User: The target is DNA protection during starvation protein 1: MTDATKLGAHRAAPLKTPTALSKEAVTNISAELNVLLADTFALYLKTKNYHWHMSGPYFRDYHLLLDEQADQIFAITDPVAERVRKLGGTTLRSTGHIVRLQRLLDNDAEFVTPDDMLAELREDNLTFANHMRATHALCDEYNDVATASLLEQWIDEAERRTWFLFESGRRS

The starting binder is a nanobody, numbered sequentially along its chain: EVQLVESGGGLVQPGRSLTLSCAASGFTISKISVGWYRQAPGKQRELVAAIFRKYPRDADSVKGRFTISRDNAKNSIYLQMNSLRPEDTALYYCAATDAVTMDDYWGQGTQVTVSS

Here is the predicted structure of the unmutated complex.
């Protein structure tokens, strides 16, 4: 009885981590990071989908490349989510939230050629990097140096993925 | 309080066009993920199109035929539906998801019927 009552009160408490950032900064940066997190999960799943369904004469190279890229993409999900909490915000709680917030496109087709797989992921990684650049500019406006620093690393990683996808898809 | 009111539904012939409108109040749509969903009789509700800031997204089933847009001055979201087919017949809902709180808001829906 007593323990259940205390647990209920804890569940009602707001999840507002103390911060020196303004309320406007927390609101705007958290919104961008939450959409970024949704895109991260969507990009991870799409990269795994193409890893699982890869075919063709370069199968081994592409299969392994996409596995490595998917792992790198998944690795930022926890840091992105935790950065929202460190800012004093809250983040995604369900697959429904991912679907409603993602900006990147799914591809549900039964068959996608290897060339199309690489081209789509190249475009997605480039778009992902550009979205992070926009978020970085917002962080600069609010002096959120820690979020900006993380985004700088993630931008470089996405641009490296774009580079490898571009060269892997090259036909001479 | 947050309110979403759809309008523009109706009966149209196959191949024709229709524009749905969603008037939002109680929040600013420029920083909210907003979208259109539809539900046909006996089917699950499905995403049609969504937009966050300037980044639109649409479902494969309507790709190339439907375009989502917004007018920040009117705090309104639109769905331009071209080349309508009988299978587009459904109740169309405007929805918003607050990217900070993850709270969902739904309109009451507007009926679109595509038939001869």
């Amino acid at each position: 009885m007593t323990d259940a009552t205390k647990l209920g009160a804890h569940r009602a408490a707001p999840l507002k981590t103390p911060t020196a950032l303004s309320k406007e900064a927390v609101t705007n940066i958290s919104a961008e990071l939450n959409v970024l997190l949704a895109d991260t999960f969507a990009l991870y799943l799409k990269t795994k989908n193409y890893h699982w369904h890869m075919s063709g004469p370069y199968f081994r190279d592409y299969h392994l490349l996409l596995d490595e890229q998917a792992d790198q993409i998944f690795a930022i999900t926890d840091p992105v989510a935790e950065r929202v909490r460190k800012l004093g915000g809250t983040t995604l709680r369900s697959t429904g939230h991912i679907v409603r917030l993602q900006r990147l496109l799914d591809n549900d087709a039964e068959f996608v050629t290897p060339d199309d797989m690489l081209a789509e992921l190249r475009e997605d990684n480039l778009t992902f990097a550009n979205h992070m650049r926009a978020t970085h500019a917002l962080c600069d406006e609010y002096n959120d140096v820690a979020t900006a620093s993380l985004l700088e690393q993630w931008i470089d990683e996405a641009e490296r993925r774009t580079w490898f996808l571009f060269e892997s898809g090259r036909r001479s | 309080e947050v309110q979403l009111v759809e309008s523009g539904g109706g009966l149209v012939q196959p191949g024709r066009s229709l524009t749905l409108s969603c008037a939002a109040s109680g929040f600013t749509i420029s920083k909210i993920s907003v979208g259109w969903y539809r539900q046909a009789p006996g089917k699950q509700r499905e995403l049609v199109a969504a937009i966050f800031r300037k980044y639109p997204r649409d479902a494969d089933s309507v790709k190339g035929r439907f375009t989502i847009s917004r007018d920040n001055a009117k705090n309104s979201i639109y769905l331009q539906m071209n080349s309508l087919r009988p299978e587009d017949t459904a109740l169309y809902y405007c929805a918003a998801t607050d990217a900070v709180t993850m709270d969902d808001y739904w309109g009451q829906g507007t009926q679109v019927t595509v038939s001869s």

All structures and binding changes here are computed predictions, not observations.

Tell me whether F52E and R53N in CDR2, with M102F in CDR3, leave the nanobody binding better or worse.

Model: Worse, by prediction. In the parent, F52 rests against target V35 and R103, R53 forms a salt bridge with target E32, and M102 nestles among target N34, T91, L92, R93, H97 and L101. The swaps remove a ring and a positive charge from CDR2 and replace a flexible CDR3 side chain with a rigid one. Any of that could matter, but the design has no reliable pose to inspect. The starting sequence remains the parent.

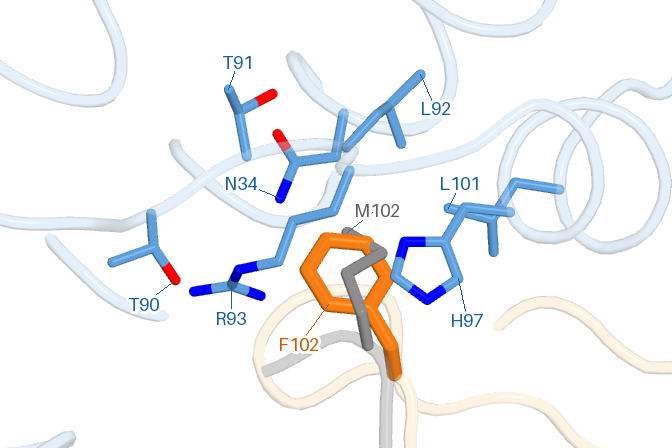
M102F is shown with the old side chain gray, the new one orange, and target N34, T90, T91, L92, R93, H97 and L101 blue. Throughout, dashed lines are the polar contacts of just the one model drawn; the text goes by what most predictions agree on, which may be fewer bonds.

User: Would K54E in CDR2 hurt how this binder sticks to the target?

Model: Yes, it's predicted to hurt, so K54 stays. That lysine has no lasting target contact, and the design's placement is uncertain, so contacts don't explain the result. A negative charge may be unwelcome on a loop that approaches target E32.

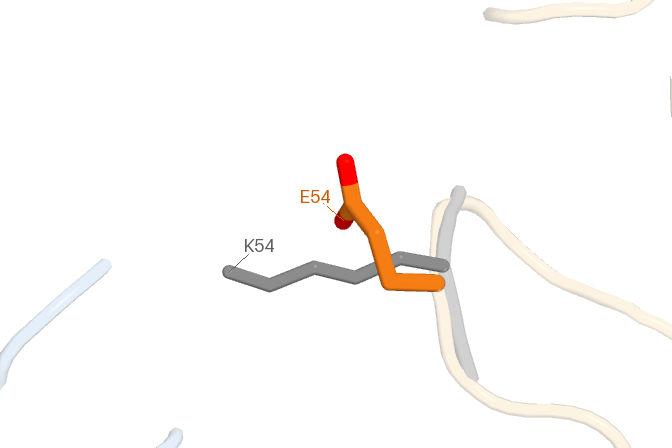
K54E is laid onto the parent's pose, with no target residue near enough to draw.

User: Choose one label for R53K in CDR2 with A99L in CDR3: beneficial, detrimental, or neutral.

Model: Detrimental, with a large predicted loss. The parent's R53 pairs with target E32, while its A99 touches target A31 and hydrogen-bonds through its backbone to target N34. Lysine keeps the charge and leucine adds bulk, but without a dependable pose I can't say what goes amiss or separate the swaps. Neither is kept.

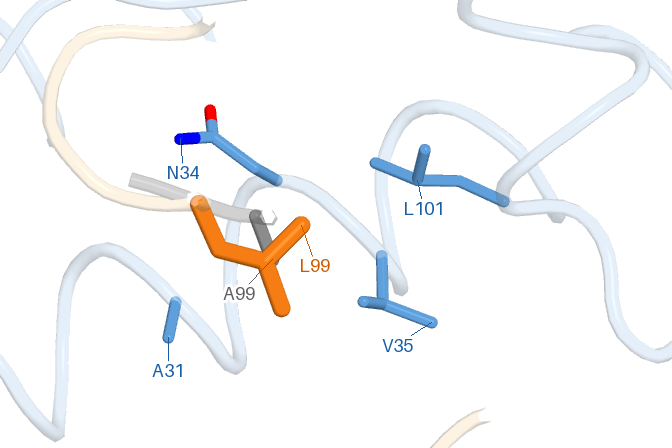
A99L is shown with target A31, N34, V35 and L101.

User: Quick sanity check on R53Q and R57Q in CDR2: gain, loss, or wash?

Model: A predicted loss, leaving the parent unchanged. Binder R53 supplies the charge opposite target E32, and binder R57 hydrogen-bonds to the target backbone at V99 and Q102. Glutamine is shorter and neutral, so it cannot form the salt bridge and may not reach that backbone. This is inference, since the design cannot be placed confidently.

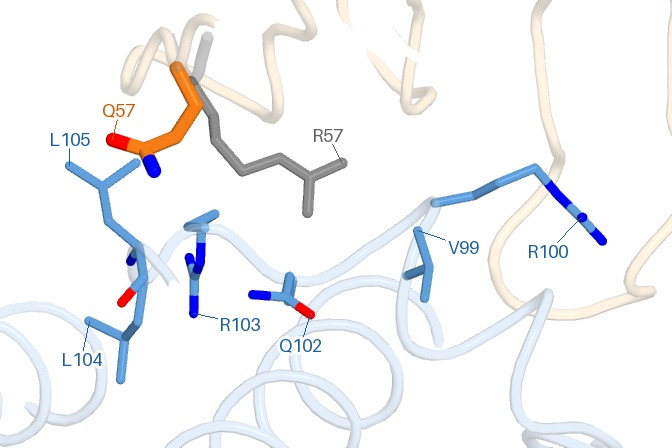
R57Q is laid onto the parent's pose beside target V99, R100, Q102, R103, L104 and L105.

User: Does R53K, with T97I and V100F in CDR3, reduce the binder's affinity?

Model: No, predicted affinity increases. Binder K53 preserves the salt bridge to target E32. Binder I97 trades threonine's hydrogen bond to target R100 for packing against it, still touching target L101, and the binder's framework Y37 picks up a hydrogen bond to that arginine. Binder F100 lies across target V26, T27 and S30, where valine meets T27 and A31. Broader nonpolar contact plausibly helps, though no swap can take sole credit. All three enter the new parent.

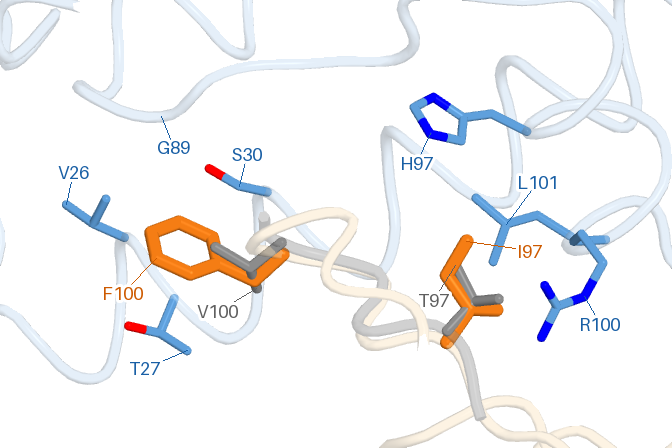
V100F and T97I are shown with target V26, T27, S30, G89, H97, R100 and L101.

User: Tell me whether A99L alone leaves binding better or worse than this parent's.

Model: Worse, according to the prediction. Leucine keeps alanine's contact with target A31 and its backbone hydrogen bond to target N34, and also reaches target V35 and L101. Binder F100 gains contacts with target G88 and T90. These look favorable, so they don't account for the decline. The parent keeps A99.

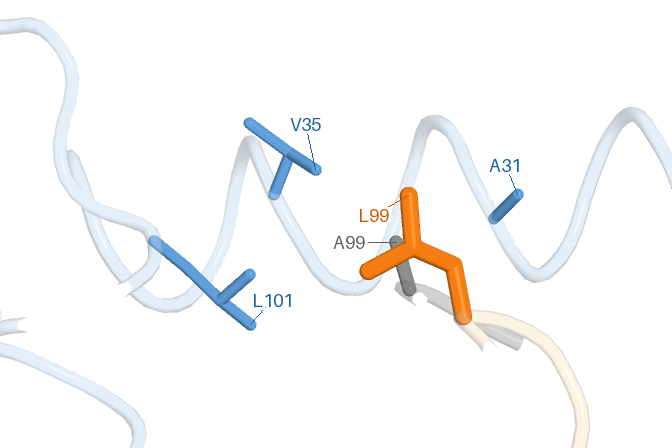
A99L is shown with target A31, V35 and L101.

User: Would I32W in CDR1 with F52W in CDR2 hurt binding?

Model: No, the pair is actually expected to help. In this parent F52 touches only target V35, whereas the larger W52 ring spans target E32, V35 and R103. Binder I97 also gains contact with target H97. Binder position 32 has no persistent target contact with either side chain. The wider ring at 52 is the more visible explanation, but W32 could contribute by shaping the loops. Both carry forward.

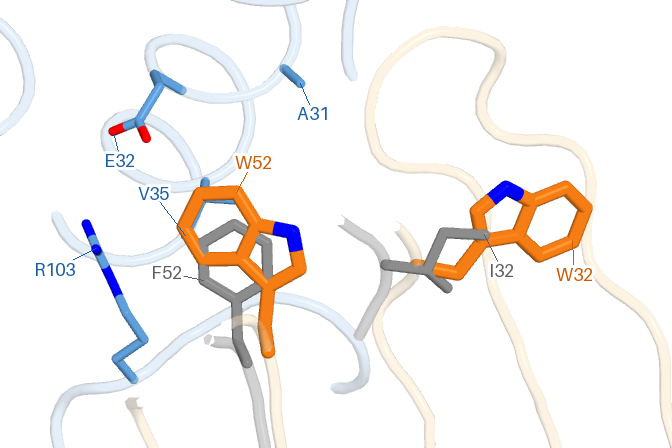
F52W and I32W are shown with target A31, E32, V35 and R103.

User: Choose one label for A99L on the parent carrying W32 and W52: beneficial, detrimental, or neutral.

Model: Beneficial, as modelled, and L99 joins the parent. Leucine again extends from target A31 to V35 and L101, keeping the backbone bond to target N34. Binder F100 gains packing against target G88 and G89 and a backbone hydrogen bond with target T90. Meanwhile binder S33 and R57 lose their bonds to the backbone of target R100, and binder W52 leaves target R103.

Leucine's own contacts match those in the design where it hurts. The tryptophans may change how the loops accommodate it, so a swap's value can depend on its parent.

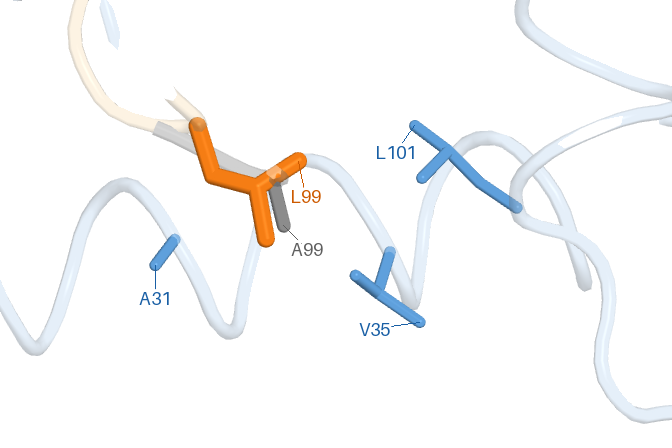
A99L is shown beside target A31, V35 and L101.

User: Quick check on I97Y in CDR3: gain, loss, or wash?

Model: A large predicted loss. Binder I97 fits against target R100 and L101, but tyrosine retains only R100. Binder Y37 loses both its hydrogen bond and its packing with that arginine, and binder W52 loses target A31. The ring is probably too bulky here and unsettles its neighbors. I97 stays.

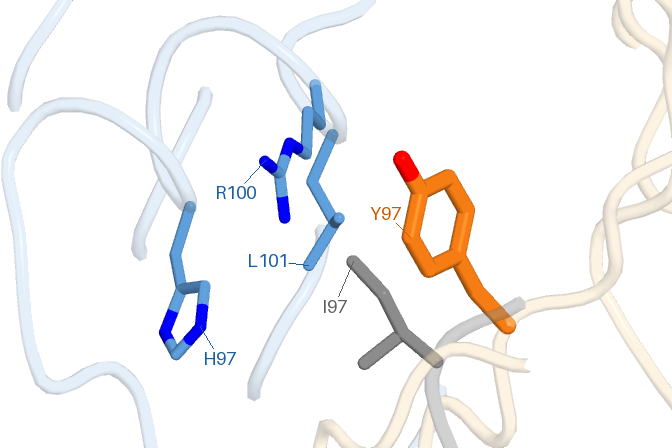
I97Y is shown with target H97, R100 and L101.

User: Does Y55R in CDR2 with T101V in CDR3 reduce affinity?

Model: Yes, computed affinity falls sharply. Binder Y55 lies against target R103 and H131. Arginine gives up that packing and, although it forms a salt bridge with target E32, brings a positive charge close to target R103. Binder R57 also loses its hold on target V99 and Q102. Binder position 101 keeps its backbone hydrogen bonds to target T90 and R93, so Y55R is the likelier cause, though it isn't isolated. Neither swap is kept.

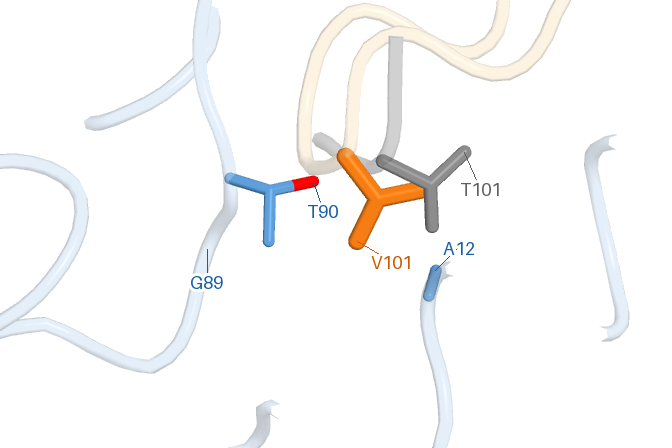
T101V is shown with target A12, G89 and T90.

User: Tell me whether A50V in CDR2, with L99V and D104Y in CDR3, makes binding better or worse.

Model: Worse in the prediction, so the parent stands. Binder position 50 only grazes target R100 either way, and binder V99 keeps leucine's partners. Binder Y104 packs and hydrogen-bonds with target H97 and R100, but lacks aspartate's salt bridge to R100, and binder Y37 loses its bond to the same arginine. The charge pair may be worth more than the added packing, though the combined swaps leave that open.

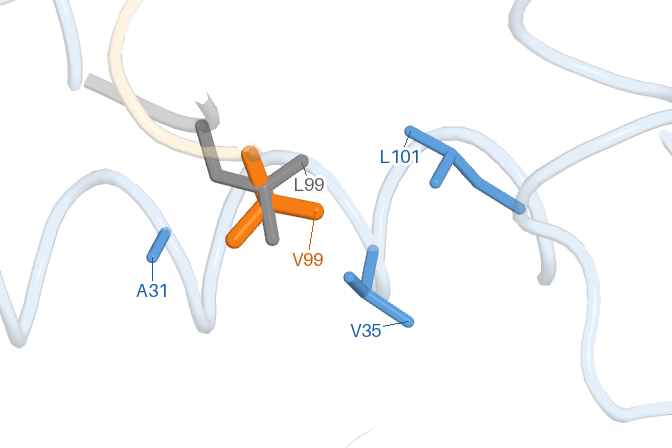
L99V is shown with target A31, V35 and L101.

User: Would I29V in CDR1, K54E in CDR2 and M102I in CDR3 hurt how the binder sticks?

Model: Yes, they're predicted to hurt, and none is kept. Binder positions 29 and 54 make no sustained target contact before or after. Binder I102 retains target N34, T91 and H97, adding a backbone bond to H97, but loses methionine's packing with target L92 and L101. A shorter, branched side chain may fill this site less well. K54E, unfavorable alone on the starting sequence, could also contribute.

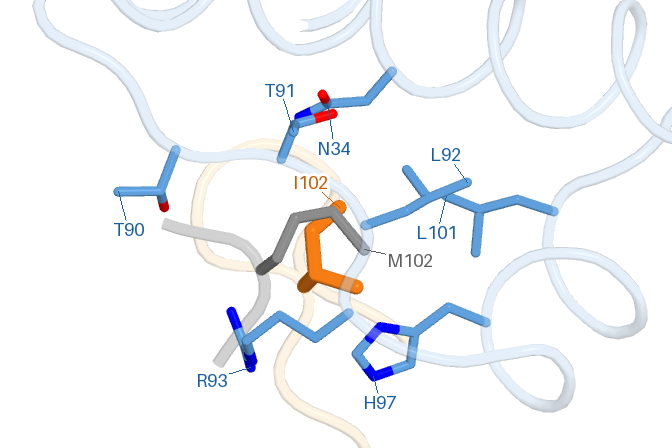
M102I is shown with target N34, T90, T91, L92, R93, H97 and L101.

User: Choose one label for Y55E with R57S in CDR2: beneficial, detrimental, or neutral.

Model: Strongly detrimental, by prediction. The parent's Y55 covers target R103 and H131, while its R57 bonds to the backbone of target V99 and leans on target Q102. Neither replacement holds a steady contact, even though glutamate could in principle pair with target R103. This patch seems to need ring surface, reach, or both. The parent is unchanged.

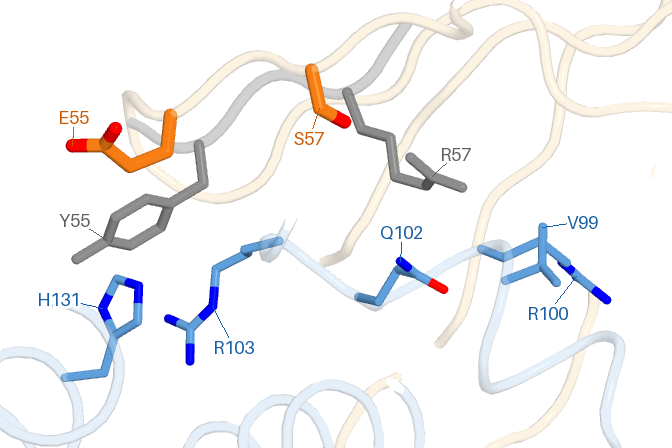
Y55E and R57S are shown with target V99, R100, Q102, R103 and H131.

User: Quick sanity check on F100V in CDR3: gain, loss, or wash?

Model: A modelled loss. Binder F100 spreads over target V26, T27 and S30 on a helix and G88 and G89 on a loop. Valine packs only against target T27, although backbone bonding to target T90 survives. This lone swap suggests that the ring earns its place by spanning helix and loop, and F100 stays.

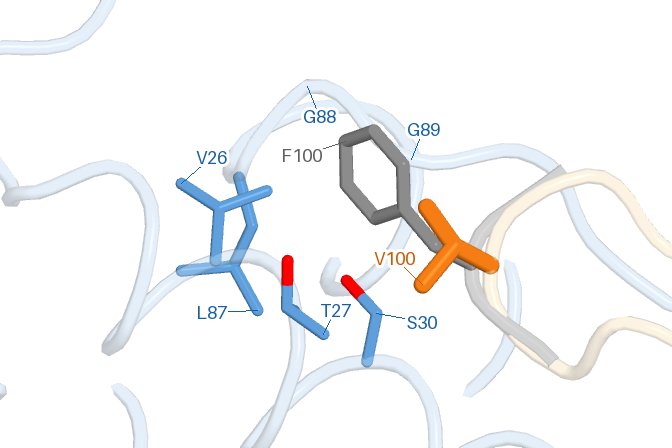
F100V is shown with target V26, T27, S30, L87, G88 and G89.

User: Does S33H in CDR1 with I97L in CDR3 reduce affinity for the target?

Model: No, affinity is predicted to rise. Binder S33 merely brushes target L101, whereas histidine packs against it and hydrogen-bonds to the backbone of target R100. Binder L97 keeps target L101 but gives up isoleucine's contact with R100. Binder T101 and M102 lose backbone bonds to target R93, and binder R57 stops packing against target Q102. Histidine's reach may outweigh those losses, but the swaps aren't tested separately. Both carry forward.

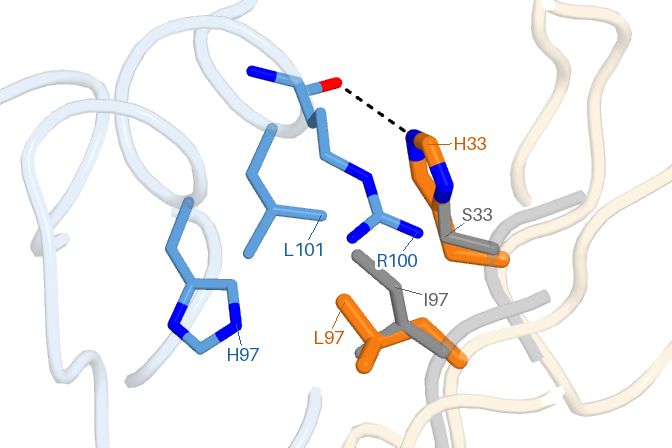
I97L and S33H are shown with target H97, R100 and L101.

User: Tell me whether W52F in CDR2 with L99F in CDR3 leaves binding better or worse.

Model: Far worse, as computed. In the parent, W52 covers target A31, E32 and V35, and L99 meets target A31 and L101. Shrinking one side chain while enlarging the other may spoil their shared fit around A31, but no trustworthy pose emerges to confirm it. Both swaps are dropped.

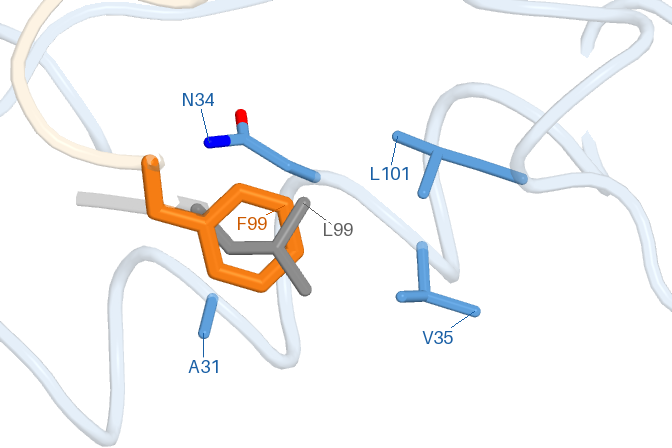
L99F is shown with target A31, N34, V35 and L101.

User: Would A95S with L99Y, both in CDR3, hurt binding?

Model: Yes, they're predicted to hurt badly, so the parent stays. Binder A95 scarcely reaches target R100, while binder L99 sits against target A31 and L101. The design's pose is unresolved. Both designs with a ring at binder position 99 fare very poorly, which suggests limited room, although each carries another swap.

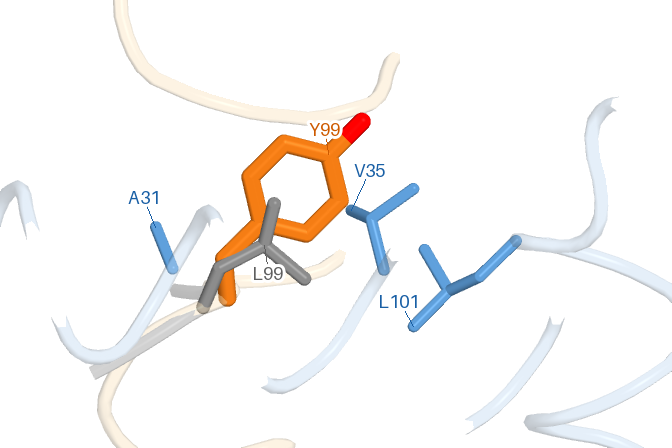
L99Y is shown with target A31, V35 and L101.

User: Which design comes out best, and what does this target want from a binder?

Model: The best carries I32W, S33H, F52W, R53K, T97L, A99L and V100F. It is predicted to bind far better than the start, with a confidently modelled interface.

Its sequence is: EVQLVESGGGLVQPGRSLTLSCAASGFTISKWHVGWYRQAPGKQRELVAAIWKKYPRDADSVKGRFTISRDNAKNSIYLQMNSLRPEDTALYYCAALDLFTMDDYWGQGTQVTVSS

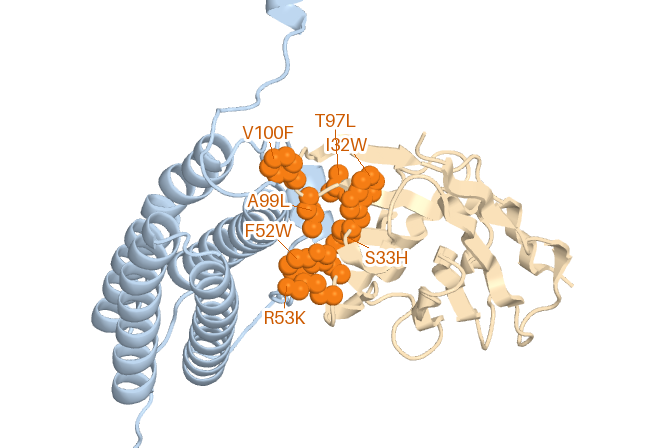
The final complex is shown with the target pale blue, the binder pale orange, and side chains that differ from the start as orange spheres.

The predictions favor nonpolar CDR3 side chains sized to their sites. Binder F100 spans the target's V26, T27 and S30 and the loop at G88 and G89, while flexible binder M102 fits among target N34, T91, L92 and H97. Binder positions 97 and 99 suit aliphatic residues such as leucine against target L101, though L99 helps only once W32 and W52 are present. In CDR2, broad rings are favored: W52 over target A31, E32 and V35, and Y55 against target R103 and H131.

Around that packing, they favor a positive residue at binder 53 for target E32, and the long binder R57 for the target backbone at V99 and Q102. Target R100 draws a salt bridge from binder D104, a hydrogen bond from binder Y37, and a bond to its backbone from binder H33.

They argue against tyrosine at binder 97, a small side chain at binder 100 and glutamate at binder 54. Less certainly, because the swaps come in combinations, they also disfavor rings at binder 99, replacing binder M102 or D104, and stripping CDR2 of its aromatic and positive side chains.